# Designing a nanobody against the Pam3 baseplate plug protein

The target is a gp18 domain-containing protein from the baseplate plug of cyanophage Pam3, possibly a single domain of it. The binding site spans several strands, including one at the N-terminus, and nearby loops.

Target sequence: MNISEIPLSADNQNFAITIAGTAYRMRLVWRDAFWCLDLLNGDQTSIALSLPLLAGADLLAPYAYLNLGFSMFVNSDTEGQENPTKTDLGIYSHLYVVTE

Starting nanobody (VHH) sequence: EVQLVESGGGVVQPGGSLRLSCAASGFTLRRYFMSWVRQAPGKGPEWVSSIVFDTDYTLYADSVKGRFTISRDNSKNTLYLQMNSLRPEDTALYYCARDKVNGLGEPPDNKIDHSSQGTLVTVSS

Here is the predicted structure of the unmutated complex.
Amino acid sequence: MNISEIPLSADNQNFAITIAGTAYRMRLVWRDAFWCLDLLNGDQTSIALSLPLLAGADLLAPYAYLNLGFSMFVNSDTEGQENPTKTDLGIYSHLYVVTE
Amino acid sequence: EVQLVESGGGVVQPGGSLRLSCAASGFTLRRYFMSWVRQAPGKGPEWVSSIVFDTDYTLYADSVKGRFTISRDNSKNTLYLQMNSLRPEDTALYYCARDKVNGLGEPPDNKIDHSSQGTLVTVSS
Repeated sequence: MNISEIPLSADNQNFAITIAGTAYRMRLVWRDAFWCLDLLNGDQTSIALSLPLLAGADLLAPYAYLNLGFSMFVNSDTEGQENPTKTDLGIYSHLYVVTE
Repeated sequence: EVQLVESGGGVVQPGGSLRLSCAASGFTLRRYFMSWVRQAPGKGPEWVSSIVFDTDYTLYADSVKGRFTISRDNSKNTLYLQMNSLRPEDTALYYCARDKVNGLGEPPDNKIDHSSQGTLVTVSS
């Protein structure tokens, strides 16, 4: 099992990422009350759209049938805080990728 | 000081059960990715199971799925491994570890941040 942090900033962002040798694209957009993540193939076709960055479970649980080979989680450095806030993403809150 | 102290190892017959404990000090266990790792005589380390920080999400190696259960007691800051239906091939030194989080896109230099010393589990008739 391997754990990596995806470096983020508290900005809407769009970037390429390689996970377990496969190229993907990620978009992060703040939407009213939480950050949302879009996961796309390297050719930019959609895999999973508008995944809310919520603590407590694998972000990709609804897409387990795709067998992507990785899981994603968020946490906060702040005790008692659950989800990333508009201003703390990548600073005091973190996105992780777990591969087997 | 970050410390991990394990206990509960011993000798058991095939089909038996053991529960390993790993008490953490110097950090809050539920805020980290925690793992059990084993090393059989003459072999390299083998990942057994992990629990994702403040969640109930658990991961298992195929060799132990359905037989082993990882759990956490946050009030005691203690990690557990319940091992059921033990087999001779489960004989190993078992230790708990706080997993290292690596930078994106780089292979990990080391998968483990801190580990306990280990407790021997021997499964033999």

Numbering runs sequentially along each chain and follows no antibody scheme. All structures and effects on binding here are computed, not measured. Each trial modifies the parent sequence, meaning the best design so far, and is compared with it. Substitutions are always in the binder.

## Around target Phe73 and Ile3

Trial 1 changes serine 35 to valine and valine 52 to isoleucine. Ser35 grazes target Met1, and Val52 rests on target Phe73. Predicted affinity is lower. Ile52 still meets Phe73, but binder Phe33 shifts from target Tyr96 and Val98 toward Met1. Either substitution could be responsible.

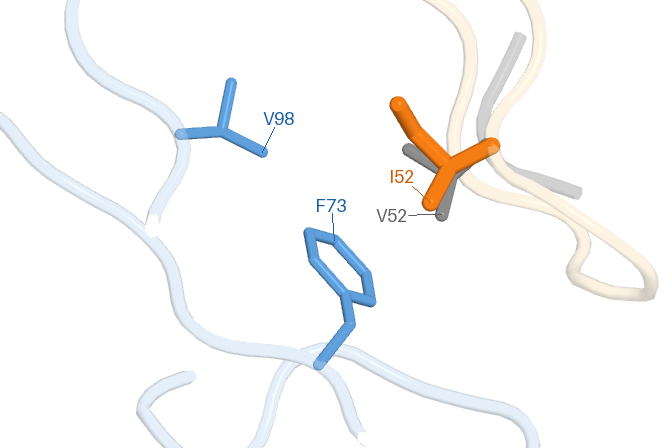
Valine 52 to isoleucine near target Phe73 and Val98, with the old side chain gray, the new one orange and target residues blue. These views use one predicted model apiece and draw its polar contacts as dashes; the description keeps to bonds found in a majority of the models.

Trial 2 changes phenylalanine 33 to aspartate and phenylalanine 53 to isoleucine. Phe33 covers target Ile3, Tyr96 and Val98, while Phe53 covers target Phe73, Val74, Asn75 and Tyr96. The pair is predicted to be severely damaging. No reliable binding pose emerges, plausibly because this largely hydrophobic surface loses aromatic cover and faces a charge.

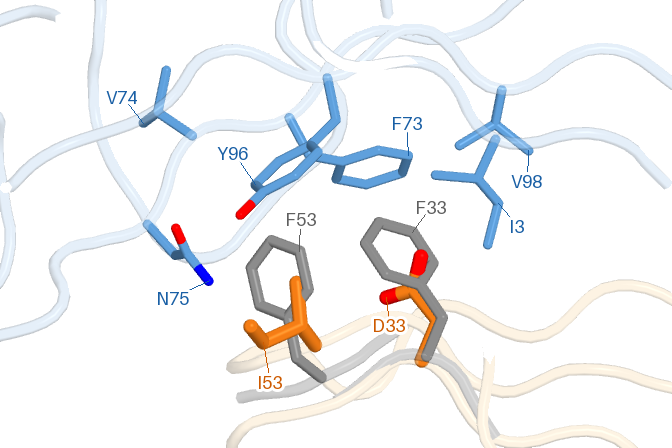
Phenylalanine 33 to aspartate and phenylalanine 53 to isoleucine, overlaid on the parent pose near target Ile3, Phe73 and Tyr96.

In trial 3, lysine 100 to valine alters a residue that only brushes target Ile3. The variant is a poorer predicted binder. Val100 is equally peripheral, but binder Phe33 shifts as in trial 1, so the effect may be indirect.

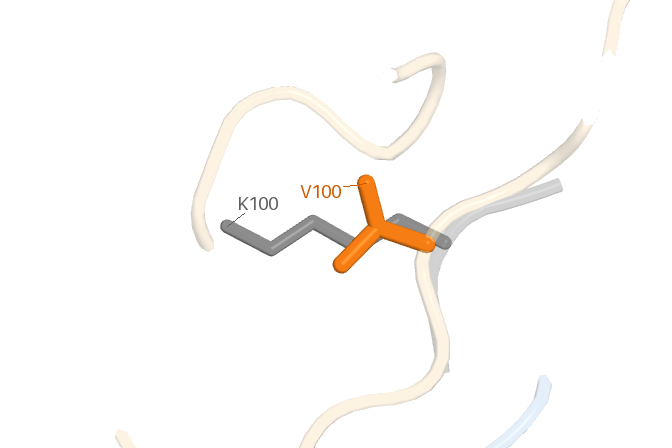
Lysine 100 to valine, with no target residue close enough to draw.

Trial 4 combines arginine 30 to tyrosine with valine 52 to phenylalanine. Arg30 forms a salt bridge with target Glu79, and Val52 touches target Phe73. Predicted affinity is far lower, and the pose is uncertain. Losing the charge pair or crowding position 52 could explain this.

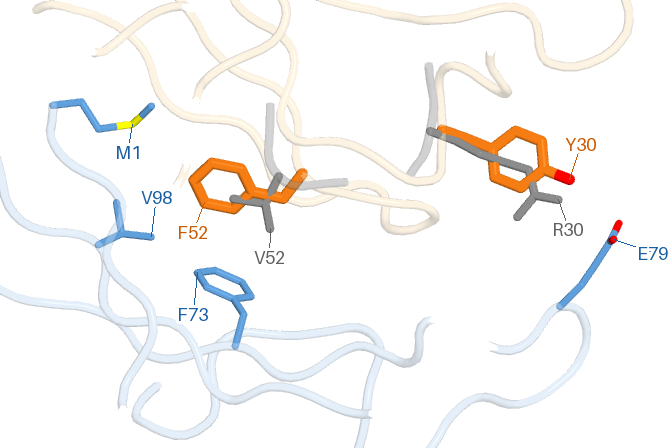
Arginine 30 to tyrosine and valine 52 to phenylalanine, with target Met1, Phe73, Glu79 and Val98.

## Along the target's N-terminal strand

Trial 5 changes proline 108 to lysine, at the fringe of target Asn2. The substitution is predicted to be tolerated, with no clear gain, and is not kept. Lys108 contacts Asn2 and hydrogen bonds to target Ser4, perhaps offset by contacts lost elsewhere with target Ile3, Ile6 and Val74.

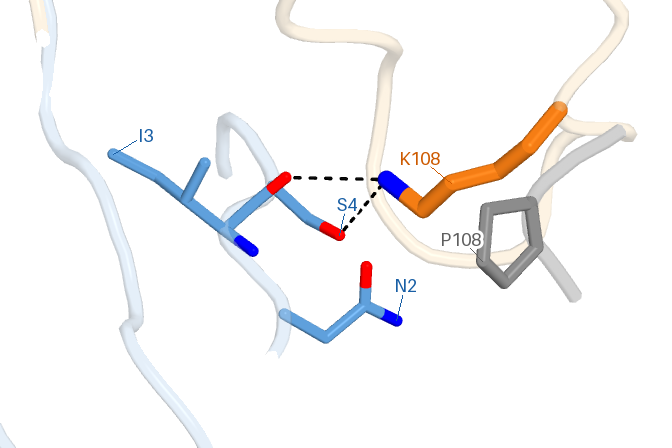
Proline 108 to lysine beside target Asn2, Ile3 and Ser4.

Trial 6 changes asparagine 102 to glutamate and leucine 104 to glutamine. The Asn102 backbone pairs with that of target Ile3 and Glu5, and Leu104 lies against target Ile6 and Ile17. The predicted effect is strongly negative. The binder cannot be placed confidently, possibly because glutamate repels Glu5 or glutamine suits the isoleucines poorly.

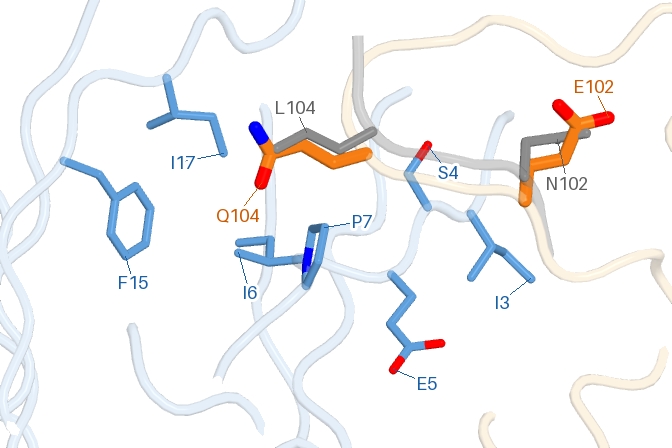
Asparagine 102 to glutamate and leucine 104 to glutamine, with target Ile3 through Pro7, Phe15 and Ile17.

Trial 7 pairs leucine 59 to glutamate with valine 101 to threonine. Leu59 touches target Met1, and Val101 sits among target Ile3, Ser4, Glu5 and Tyr96. This is predicted to weaken binding greatly. No dependable pose results, perhaps because both substitutions bring polar groups into hydrophobic contacts.

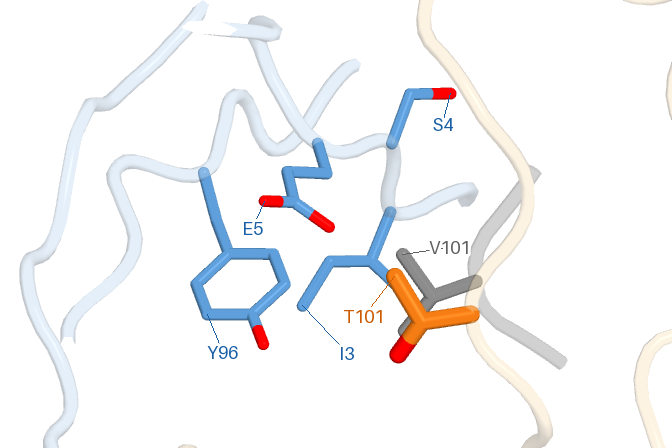
Valine 101 to threonine among target Ile3, Ser4, Glu5 and Tyr96.

Trial 8 changes aspartate 54 to asparagine and asparagine 102 to proline. Asp54 skims target Gly56, while Asn102 makes backbone hydrogen bonds with target Ile3 and Glu5. Predicted affinity is higher, and both substitutions enter the parent sequence. Pro102, which lacks an amide hydrogen, bonds only to Glu5, but its ring may hold the loop in a shape suited to binding. Asn54 lightly touches target Asn75, to which binder Arg31 gains a hydrogen bond.

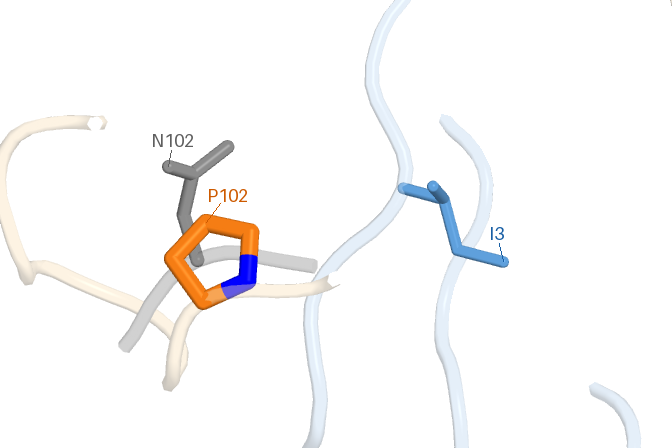
Asparagine 102 to proline beside target Ile3.

Trial 9 changes valine 101 to tyrosine and leucine 104 to threonine. Val101 nestles between the target's first strand and Tyr96. Leu104 touches target Ser4 and Ile17 and pairs with the Glu5 backbone. The result is a much poorer predicted binder, without a trustworthy pose. Tyrosine may be too large, or threonine too short and polar.

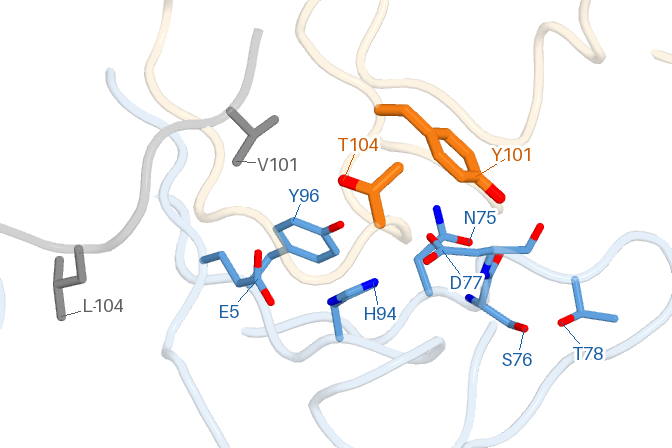
Valine 101 to tyrosine and leucine 104 to threonine, overlaid on the parent pose near target Glu5, Asn75 and Tyr96.

Trial 10 changes only valine 101 to alanine, in that same niche by target Ile3 and Tyr96. Predicted affinity is far lower, and the pose is again unresolved. Valine's branched side chain probably fills space that alanine leaves empty.

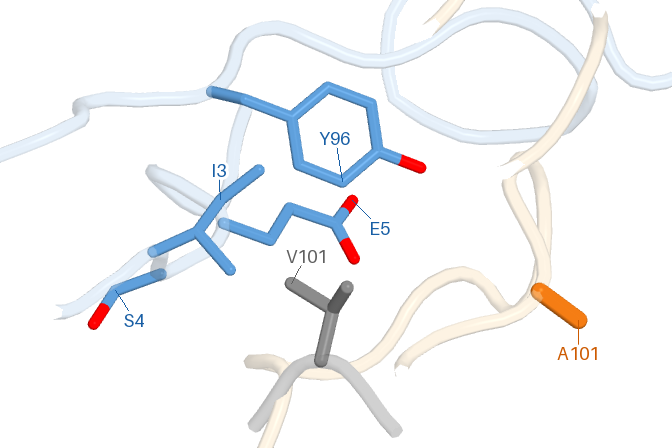
Valine 101 to alanine, overlaid on the parent pose with target Ile3, Ser4, Glu5 and Tyr96.

## Beside target Ser71 and Phe73

Trial 11 combines tyrosine 57 to isoleucine with proline 102 to aspartate. Tyr57 hydrogen bonds to target Ser71 and leans on target Phe73, while Pro102 pairs with target Glu5. The combination is predicted to be very damaging. Its pose is uncertain, and losing either the phenol or the proline's rigidity could contribute.

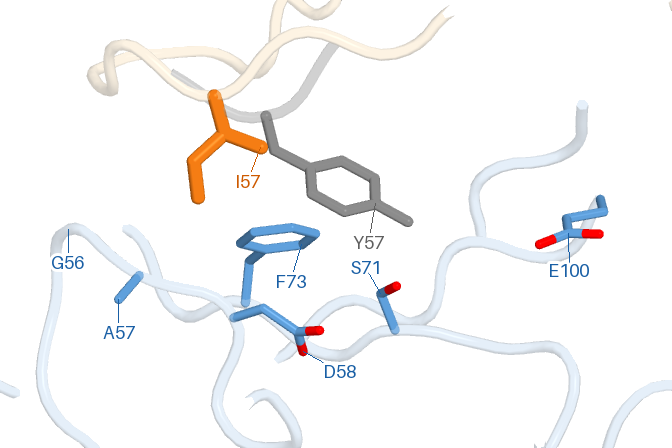
Tyrosine 57 to isoleucine near target Asp58, Ser71 and Phe73.

Trial 12 changes valine 52 to tyrosine, at the contact with target Phe73. This is predicted to weaken binding sharply, and no convincing pose remains. An aromatic ring probably does not fit here, consistent with trial 4.

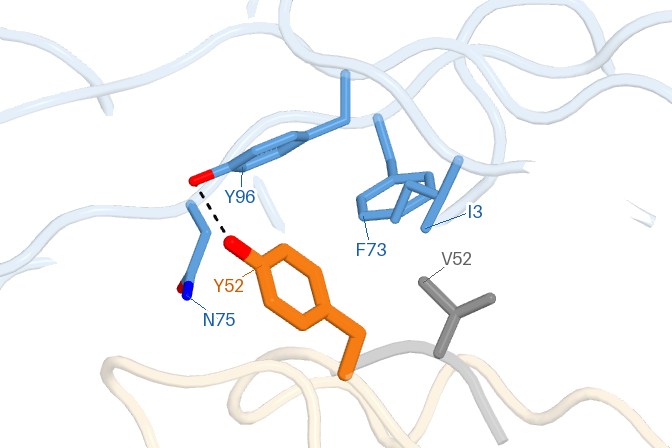
Valine 52 to tyrosine with target Ile3, Phe73, Asn75 and Tyr96.

## From target Met1 to Pro7

In trial 13, glycine 103 to arginine adds a side chain where the binder scarcely meets target Ser4 and Glu5. It is predicted to be advantageous and joins the parent sequence. Arg103 lies against target Pro7 and forms no salt bridge, suggesting that added packing is the benefit.

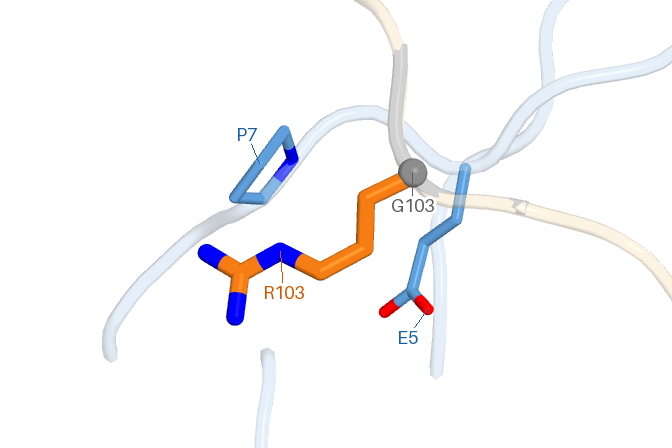
Glycine 103 to arginine beside target Glu5 and Pro7.

Trial 14 changes aspartate 99 to tryptophan and isoleucine 112 to phenylalanine. Neither old residue touches the target consistently in this parent sequence. The predicted effect is positive, and both are carried forward. Trp99 covers target Met1 and Ile3, whereas Phe112 makes no lasting contact. Tryptophan's hydrophobic packing is a plausible reason, but neither substitution is tested alone.

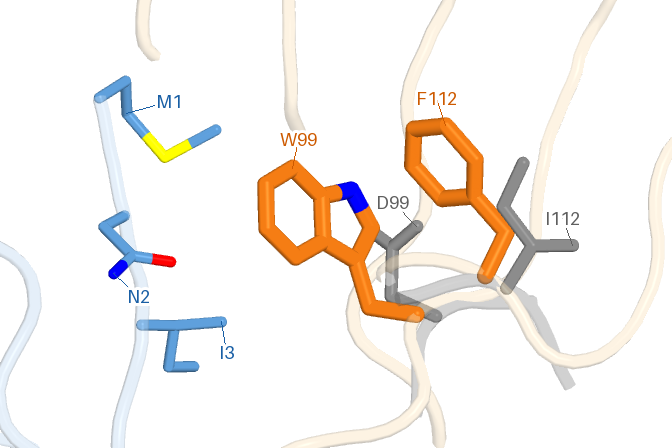
Aspartate 99 to tryptophan and isoleucine 112 to phenylalanine, with target Met1, Asn2 and Ile3.

Trial 15 changes phenylalanine 33 to arginine and proline 102 to asparagine. Phe33 now rests on target Met1 and Ile3, and Pro102 bonds to target Glu5. Predicted affinity is much lower, with no reliable pose. Arginine may suit this greasy patch poorly, though losing proline could also account for the result.

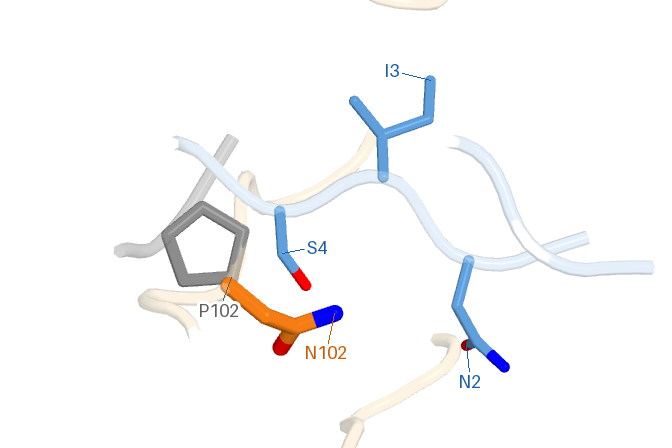
Proline 102 to asparagine near target Asn2, Ile3 and Ser4.

Trial 16 isolates proline 102 to asparagine, at the backbone link to target Glu5. This too is a far poorer predicted binder. The link survives, although binder Asn54 loses a hydrogen bond to target Asn75. Proline therefore matters in its own right, probably by constraining the loop, and trial 15 cannot be blamed on arginine alone.

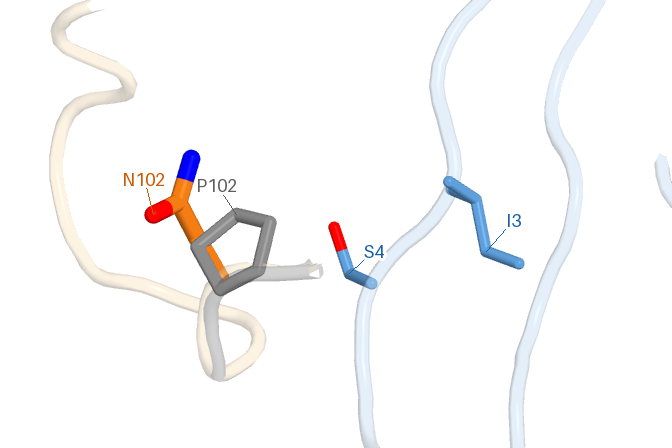
Proline 102 to asparagine beside target Ile3 and Ser4.

## Around the rim of the interface

Trial 17 changes tyrosine 57 to tryptophan and arginine 103 to histidine. Tyr57 engages target Asp58, Ser71 and Phe73, and Arg103 touches target Pro7. The pair is predicted to weaken binding. His103 meets target Glu5 and Pro7, while Trp57 retains only Phe73, so the missing hydrogen bond to Ser71 may contribute.

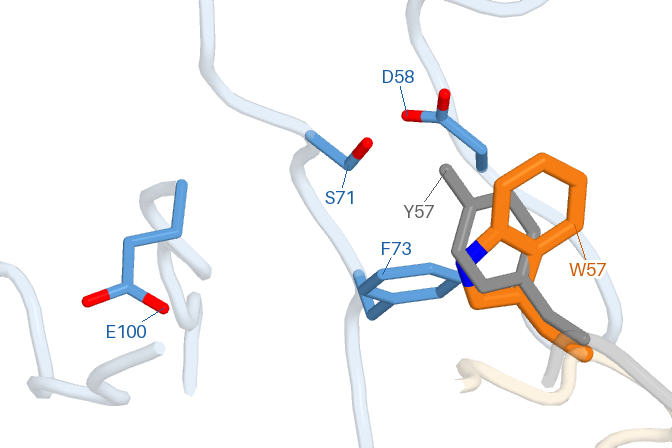
Tyrosine 57 to tryptophan with target Asp58, Ser71, Phe73 and Glu100.

Trial 18 changes tyrosine 57 to glutamate and proline 102 to arginine, at the same Tyr57 contacts and the link to target Glu5. The predicted effect is strongly negative. Glu57 touches target Ala57 and Phe73 but loses the Ser71 bond, and Arg102 keeps the backbone link. Repulsion from target Asp58 and a looser loop are both plausible causes.

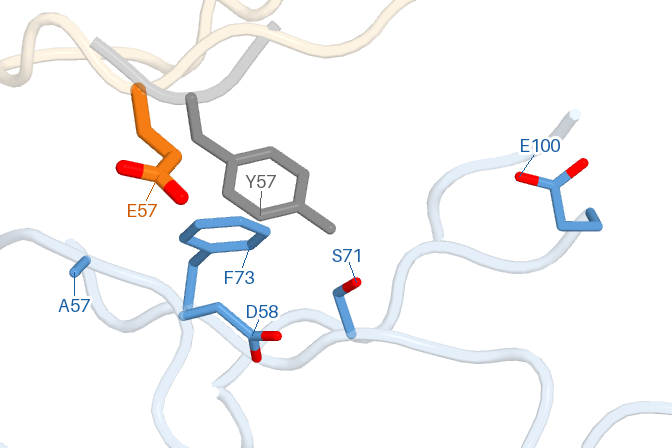
Tyrosine 57 to glutamate with target Ala57, Asp58, Ser71, Phe73 and Glu100.

Trial 19 changes lysine 111 to histidine, at a position without steady target contact. Predicted affinity is essentially unchanged, and the parent sequence stays. His111 also makes no persistent contact, which likely explains the neutral result.

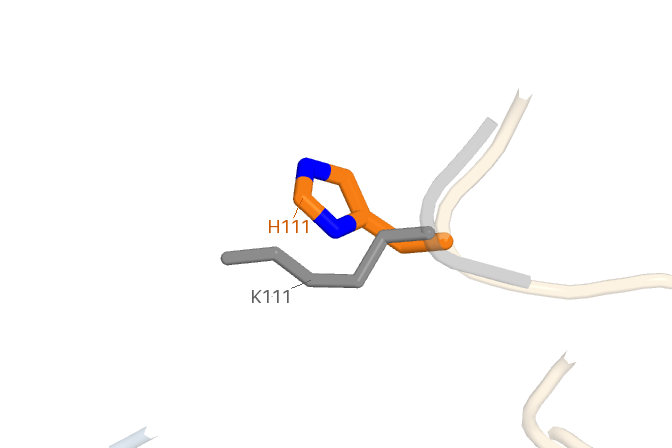
Lysine 111 to histidine, with no target residue near enough to show.

## The whole interface

The best design overall is the one from trial 14, carrying Asn54, Trp99, Pro102, Arg103 and Phe112. It is a far better predicted binder than the starting nanobody, and its interface is modelled with confidence.

Final sequence: EVQLVESGGGVVQPGGSLRLSCAASGFTLRRYFMSWVRQAPGKGPEWVSSIVFNTDYTLYADSVKGRFTISRDNSKNTLYLQMNSLRPEDTALYYCARWKVPRLGEPPDNKFDHSSQGTLVTVSS

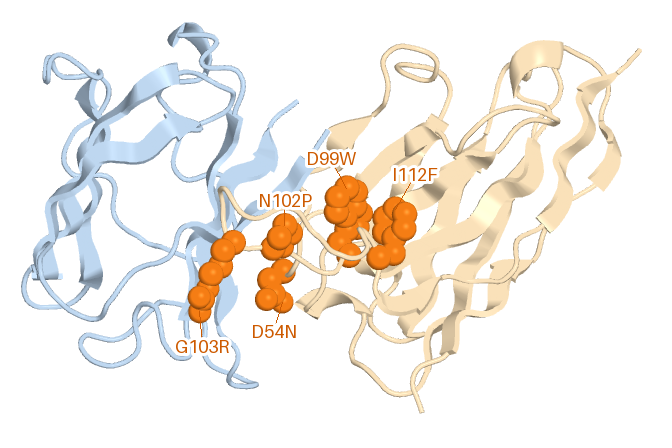
The final complex, with the target pale blue, the binder pale orange and side chains that differ from the start as orange spheres.

Along the target's N-terminal strand, the predictions favor a constrained binder loop with Pro102 and a compact, hydrophobic Val101. The backbones of binder Pro102 and Leu104 pair with target Glu5, and the leucine side chain reaches target Ile17. At either end, binder Trp99 covers target Met1 and Ile3, and the long binder Arg103 reaches target Pro7.

On the neighboring face, they favor aromatic rings at binder positions 33 and 53, a small valine at 52, and a tyrosine at 57 that both meets target Phe73 and bonds to target Ser71. Binder Arg30 and Arg31 supply positive charge opposite target Glu79.

The predictions argue most directly against shrinking binder Val101, putting a bulky ring at 52, or giving up Pro102. Replacing binder Lys100 with valine is also disfavored, despite its marginal contact. Adding charged or polar side chains at the hydrophobic contacts looks unfavorable too, though that evidence comes from paired substitutions.